# Redesigning a Minibinder Against a Flavobacterium Sorting Domain

The target is a T9SS type A sorting domain-containing protein from an unclassified Flavobacterium, and the sequence shown may be only one domain of it.

Target sequence: MLKIILSPNPTSRFLNLNFKSQGKKGKLKVINTSGQIILEKNIFSQNGIFQDQFDVSRLNNGVYILLVQDEKKGDCKKFIKQ

Starting binder, a 68-residue minibinder: SRRDLAEELYKAWSNNEKLRKELKKIGKEEKPEEALKEFLRKAFGLGEEFEEMVEEMAKELAKILREQ

This is the structural model for those sequences.
């Protein structure tokens, strides 16, 4: 299980991601509750930590699922756009 | 929490008639957790790396289905 930290949540524009990983490469997907992929990107760790910030200002207000994975494990966390 | 996400997914899926019917069928099965794992894998296109998350989500969804 990855310890995913998202802030702020809820957010109106920027979402900061932080999670600990043993891998160097990872992938991030943002999906809506219907399973549609809204955003997908490759991410890379520094010192065993994945950090990223992304602009969600263009998303409709609502609940989203952030899926993250490193080379071995995946996990998810809810965020709210408002 | 996993329960909060499961409740949001259940709510959203219950507004889709096809998915709602699938969830009702799963809730009546002898082993709903196993069926829910497959449902989640297919819904989000999940590979092996998500197995721990899938297992936890399926447990929470199974609890929600039993409460219905």

Every structure and every binding outcome described here was computed, not measured at the bench.

## Variant 1: R2T and E8Q

R2T and E8Q together in the binder were expected to lower affinity for the target by a large margin, so the parent stayed as it was. Both positions lie on helix 1. In the parent, the binder's Arg2 formed a salt bridge with the target's Asp75 and a hydrogen bond to the backbone of Cys76, while Glu8 rested against Val63. The variant had no reliably predicted pose, so its new contacts cannot be read. Threonine carries no charge to pair with Asp75, which probably hurt, but the two mutations were not separated.

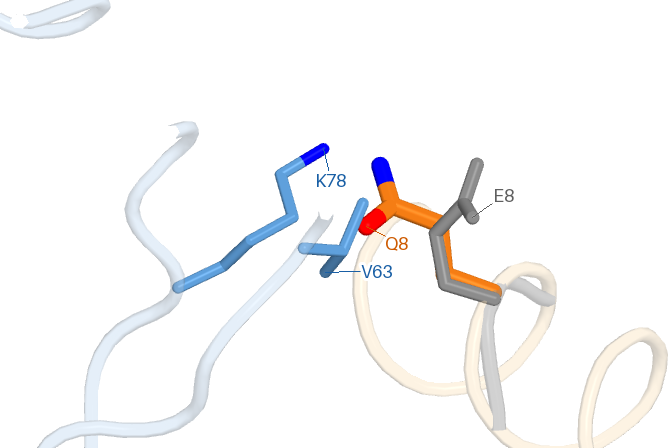
Close-up of E8Q, laid onto the parent's pose near the target's Val63 and Lys78, with the old side chain in gray, the new one in orange and the target's residues in blue. Here and below, any dashes link polar atoms that lie close in one sampled model; a bond that most other predictions lack is treated as absent in the text.

## Variant 2: E8S

Binding of the target by this binder after E8S improved, according to the prediction, and the mutation was carried forward into a new parent. Position 8 is on helix 1. Glu8 had packed against the target's Val63; Ser8 instead made a hydrogen bond to Lys78. One plausible reason is that a charged carboxylate gains little from lying against a nonpolar valine, so giving it up cost little. This mutation was made alone, so the predicted gain belongs to it.

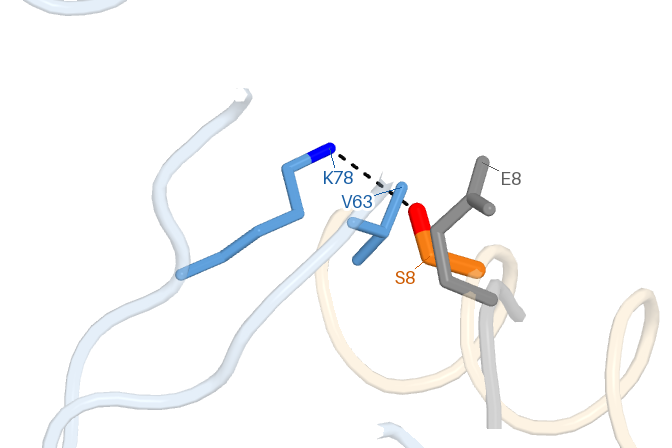
Close-up of E8S, with the target's Val63 and Lys78.

## Variant 3: L5I and L46R

L5I with L46R was expected to weaken binding severely, and the parent was kept. Leu5, on helix 1, had packed against the target's Lys78; Ile5 made only slight contact with Lys78 and its neighbors Ile65, Cys76 and Lys77. Leu46, in a loop, had packed on Leu67, whereas Arg46 held no lasting contact with the target. The binder's Phe44 and Met53 moved onto Leu67, but Leu9 lost Thr33, Phe44 lost Gly35 and Phe50 lost Asp75. Putting a charged side chain where a nonpolar one had met Leu67 was probably unfavorable, though L5I may share the blame.

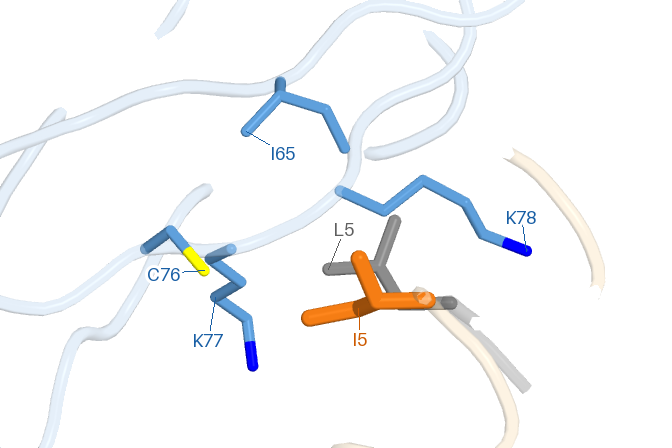
Close-up of L5I, with the target's Ile65, Cys76, Lys77 and Lys78.

## Variant 4: D4L and L5Q

Predicted binding to the target after D4L and L5Q: reduced, tentatively, and by less than in Variant 3. The parent did not change. These neighbors sit near the start of helix 1. Asp4 had formed a salt bridge with the target's Lys78, and Leu4 found no stable partner. Gln5 only grazed Cys76, Lys77 and Lys78, where Leu5 had packed on Lys78. The binder's Leu9 also let go of Thr33. Leucine cannot pair with a lysine's charge as aspartate can, which may explain part of the loss; the pair does not show how much each mutation contributed.

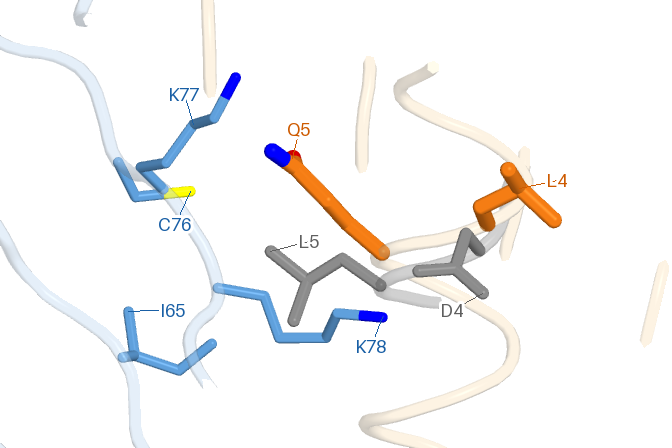
Close-up of D4L and L5Q, with the target's Ile65, Cys76, Lys77 and Lys78.

## Variant 5: R2F and L5M

For the R2F and L5M variant, the interface with the target was predicted to bind far worse, and the parent stood. Before the change, the binder's Arg2 paired with the target's Asp75, and Leu5 packed on Lys78. No trustworthy pose emerged for Phe2 and Met5, so what replaced those contacts is unknown. Phenylalanine is large but uncharged, and losing the positive charge opposite Asp75 is a likely contributor. Methionine is nonpolar like leucine, so its part in the result is harder to judge.

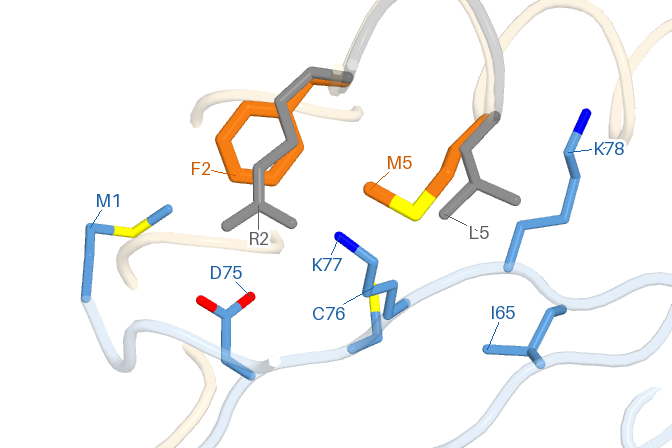
Close-up of R2F and L5M, laid onto the parent's pose, with target residues including Asp75, Cys76 and Lys78.

## Variant 6: L5P and A12Q

Against the target, the L5P and A12Q variant was predicted to perform much worse than the running best, which therefore remained the parent. Both residues belong to helix 1. Leu5 had packed on the target's Lys78, and Ala12, one of the smallest side chains, had packed on Thr33. The model gave no dependable placement for the variant. Proline commonly disrupts helices, so L5P is a reasonable suspect, but the bulkier, polar Gln12 was present too and cannot be cleared.

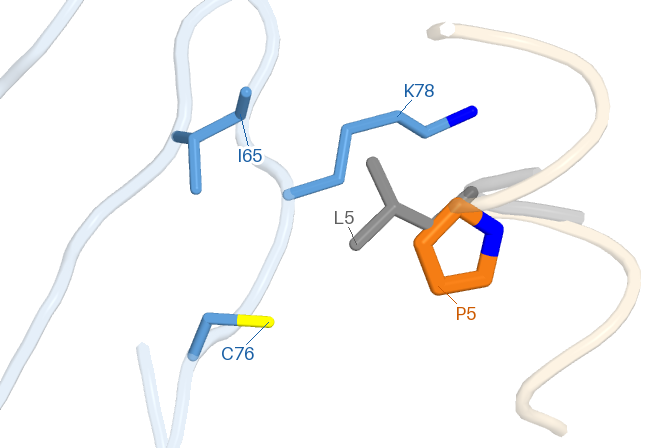
Close-up of L5P, laid onto the parent's pose, with the target's Ile65, Cys76 and Lys78.

## Variant 7: F50E and M53E

F50E and M53E in the binder were expected to lower affinity for the target sharply, and neither was kept. On helix 4, Phe50 had covered the target's Leu67, Gln69, Gly74 and Asp75, while Met53 had packed on Asp75 and Cys76. With two glutamates there, the pose could not be predicted with confidence. The mutations removed two nonpolar side chains and brought negative charge close to the negatively charged Asp75, so repulsion probably contributed. Which position mattered more cannot be told from this pair.

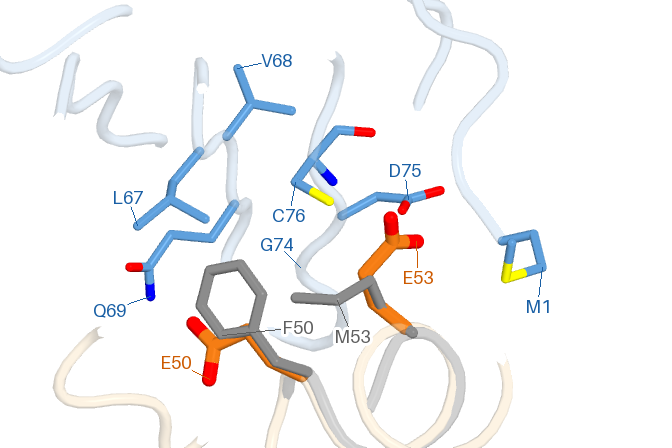
Close-up of F50E and M53E, laid onto the parent's pose, with target residues including Leu67, Gln69, Gly74, Asp75 and Cys76.

## Variant 8: M53D

Binding of the target by this binder after M53D deteriorated greatly in the prediction, leaving the parent in place. Here position 53, on helix 4, was changed alone. Met53 had packed on the target's Asp75 and Cys76; for Asp53, no pose could be relied on. An aspartate facing another aspartate is likely to be repelled, and it also gives up methionine's nonpolar surface. Because nothing else changed, the predicted loss can be assigned to this position.

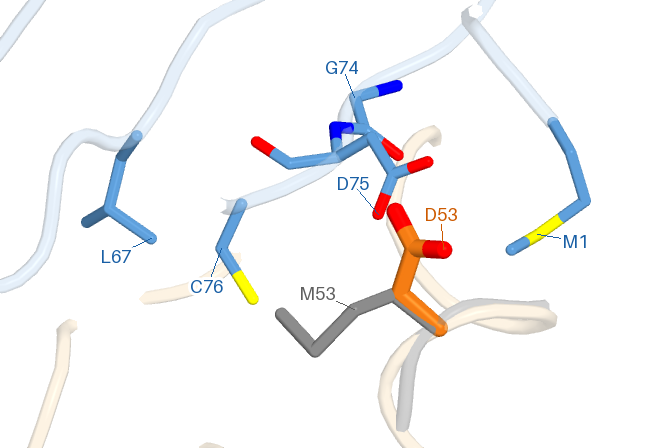
Close-up of M53D, laid onto the parent's pose, with target residues including Asp75 and Cys76.

## Variant 9: D4Y and F50T

D4Y with F50T was expected to weaken binding strongly, so the parent carried on unchanged. Asp4, on helix 1, had made a salt bridge with the target's Lys78. Phe50, on helix 4, had packed on Leu67, Gln69, Gly74 and Asp75. The variant's pose was too uncertain to show what Tyr4 or Thr50 did. Threonine is much smaller than phenylalanine and could hardly cover the same four residues, a probable cause of trouble, although the loss of Asp4's charge may also have counted.

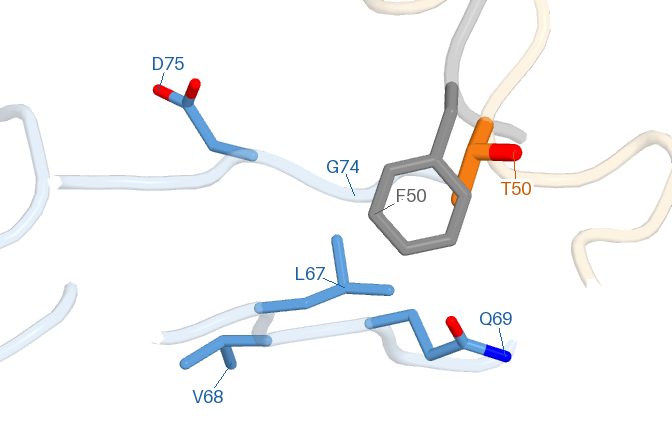
Close-up of F50T, with the target's Leu67, Val68, Gln69, Gly74 and Asp75.

## Variant 10: L5F and S8F

Predicted binding to the target after L5F and S8F: improved, tentatively, and both mutations entered the new parent. On helix 1, Leu5 had packed on the target's Lys78; Phe5 reached Ile65, Cys76, Lys77 and Lys78. Ser8 gave up its hydrogen bond to Lys78, and Phe8 packed on Thr33, Val63 and Lys78. There were costs: the binder's Asp4 lost its salt bridge with Lys78, and Leu9 lost Thr33 and Ile65. The larger nonpolar surface probably outweighed them, but the pair does not reveal which phenylalanine helped.

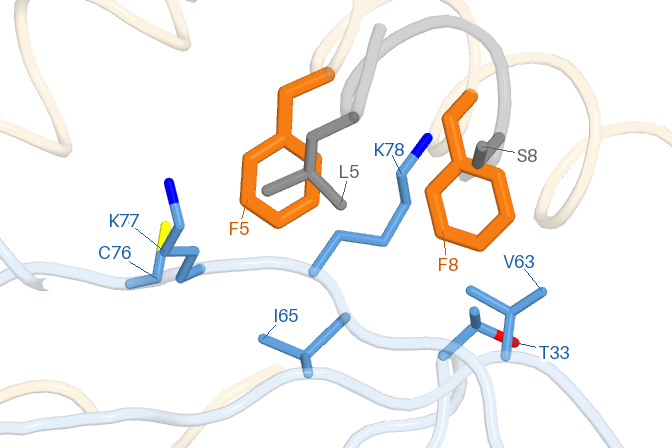
Close-up of L5F and S8F, with target residues including Thr33, Val63, Ile65 and Lys78.

## Variant 11: R2E and F8S

For the R2E and F8S variant, the interface with the target was predicted to bind far worse, and the parent was retained. Arg2 had paired with the target's Asp75, and Phe8 had packed on Thr33, Val63 and Lys78. No confident arrangement was found for Glu2 and Ser8. Glutamate reverses the charge at position 2, so attraction to Asp75 would likely become repulsion. F8S also removed a broad aromatic surface, and the two effects remain entangled.

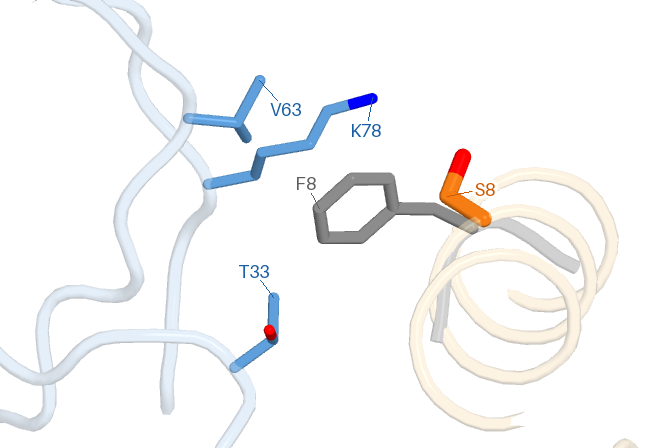
Close-up of F8S, laid onto the parent's pose, with the target's Thr33, Val63 and Lys78.

## Variant 12: E49D

Against the target, the E49D variant was predicted to perform far worse than the running best, and the parent was not replaced. Glu49, on helix 4, had packed on the target's Lys72 and Lys73, and its backbone had hydrogen-bonded with the backbone of Gly74. Asp49 made a salt bridge with Lys27 instead. Elsewhere, the binder's Phe8 and Leu9 gained Ile65 and Phe44 gained Leu67, but Phe8 lost Thr33, Phe44 lost Gly35 and Leu46 lost Leu67. Aspartate keeps the charge but is shorter, so side-chain length probably matters here.

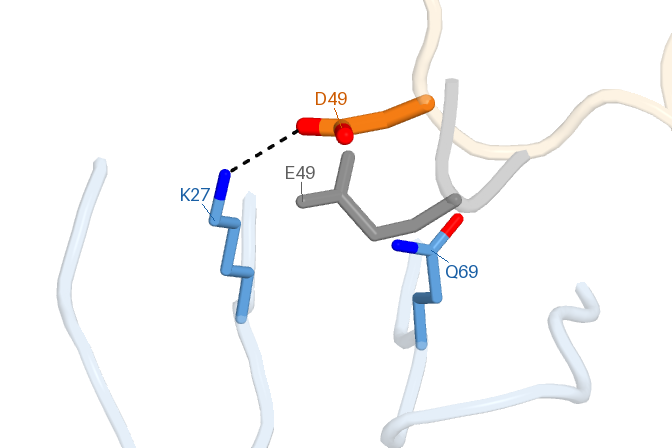
Close-up of E49D, with the old binder laid onto the new pose, near the target's Lys27 and Gln69.

## Variant 13: F5L and A43G

F5L and A43G in the binder were expected to raise affinity for the target, and both were carried forward. F5L restored the original leucine on helix 1, shrinking the contacts from the target's Ile65, Cys76, Lys77 and Lys78 to Lys78 alone. On helix 3, Gly43 touched Ser34 and Gly35 as lightly as Ala43 had. The binder's Met53 gained packing on Asp75, while Phe44 lost Ile65. These contacts do not clearly explain the gain, nor can it be credited to either mutation alone.

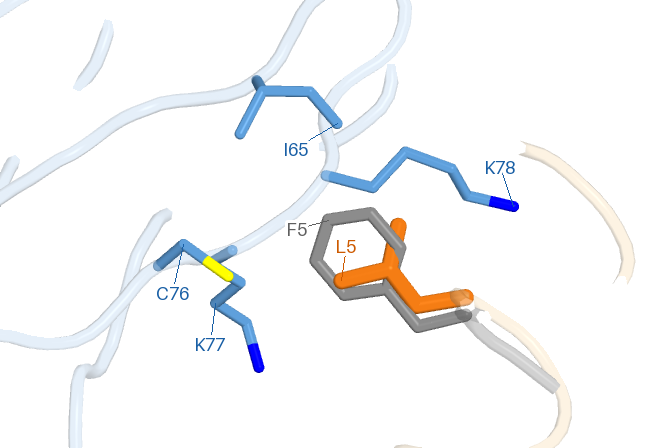
Close-up of F5L, with the target's Ile65, Cys76, Lys77 and Lys78.

## Variant 14: E49G

Binding of the target by this binder after E49G deteriorated heavily in the prediction, and the parent was kept. Gly49 preserved the backbone hydrogen bond with the target's Gly74, but the packing on Lys72 and Lys73 disappeared, and the binder's Phe50 lost Val68. Glycine has no side chain to offer those lysines. With the backbone link intact, the loss suggests that glutamate's side chain matters at this position.

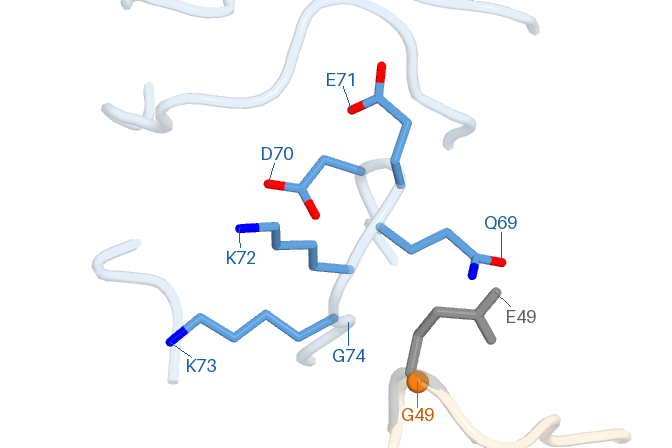
Close-up of E49G, with target residues including Lys72, Lys73 and Gly74.

## Variant 15: R2A

R2A was expected to weaken binding drastically, so the parent remained. Arg2 had held the target's Asp75 in a salt bridge; Ala2 kept no lasting contact. The binder's Glu49 gained a hydrogen bond to Gln69 and packed on it, yet this did not rescue the prediction. Alanine is small and uncharged, so the missing charge pair is the likeliest reason. This change was made alone, which ties the predicted loss to position 2.

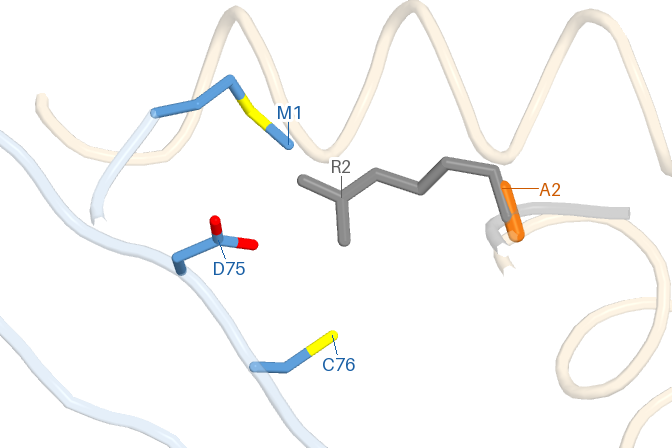
Close-up of R2A, with the target's Met1, Asp75 and Cys76.

## Variant 16: L5S and F44M

Predicted binding to the target after L5S and F44M: reduced, tentatively, but by a large amount, and the parent was left alone. Ser5 only brushed the target's Ile65, Cys76 and Lys78, where Leu5 had packed on Lys78. On helix 3, Phe44 had packed on Ile31 and Gly35; Met44 shifted to Leu67. The binder's Phe8 moved from Lys78 to Tyr64 and Ile65, Trp13 lost its hydrogen bond to the backbone of Thr33, and Phe50 lost Val68. Serine's small, polar side chain probably suits a packing role poorly, but F44M may have done as much harm.

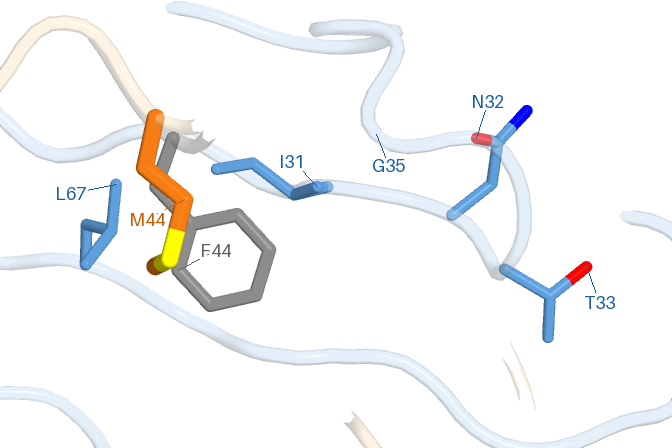
Close-up of F44M, with target residues including Ile31, Gly35 and Leu67.

## The best design overall

The best design was the parent established by Variant 13. It differs from the starting binder by E8F and A43G, and was predicted to bind far better than that start, with a confidently modelled interface.

Final binder: SRRDLAEFLYKAWSNNEKLRKELKKIGKEEKPEEALKEFLRKGFGLGEEFEEMVEEMAKELAKILREQ

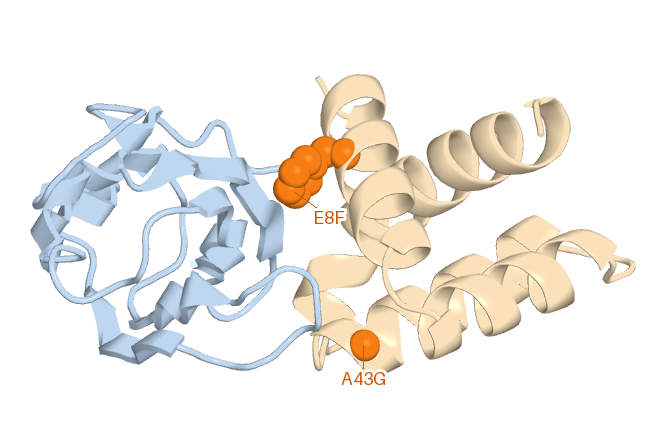
The whole final complex, with the target in pale blue, the binder in pale orange and the side chains that differ from the start, at positions 8 and 43, as orange spheres.

## What this target wants from a binder

The predictions favor a positive charge at position 2, facing the target's Asp75. Replacing Arg2 with alanine alone was expected to be very costly, and threonine, phenylalanine and glutamate all appeared in losing pairs.

At position 8, serine was predicted to beat glutamate in a direct comparison. Phenylalanine then arrived in a winning pair and packed on Thr33, Val63 and Lys78, so a large nonpolar side chain looks promising there, though its separate effect is untested. Position 5 is less settled: leucine and phenylalanine both appeared in winning pairs, while isoleucine, glutamine, methionine, proline and serine appeared only in losing ones.

On helix 4, the predictions favor glutamate at position 49, since both the shorter aspartate and the bare glycine were expected to fail badly on their own. They also favor nonpolar methionine at position 53, near Asp75 and Cys76; aspartate there was strongly disfavored by itself. Phe50 covers a broad patch from Leu67 to Asp75, and its replacements fared poorly, but always alongside another mutation. The same caution applies to Phe44 against Ile31 and Gly35, and to Leu46 against Leu67.

The main things to avoid, then, are added negative charge near Asp75, loss of the charge at position 2, and trimming of Glu49. Small or polar replacements for the nonpolar contact residues also look risky, with less certainty where mutations were paired.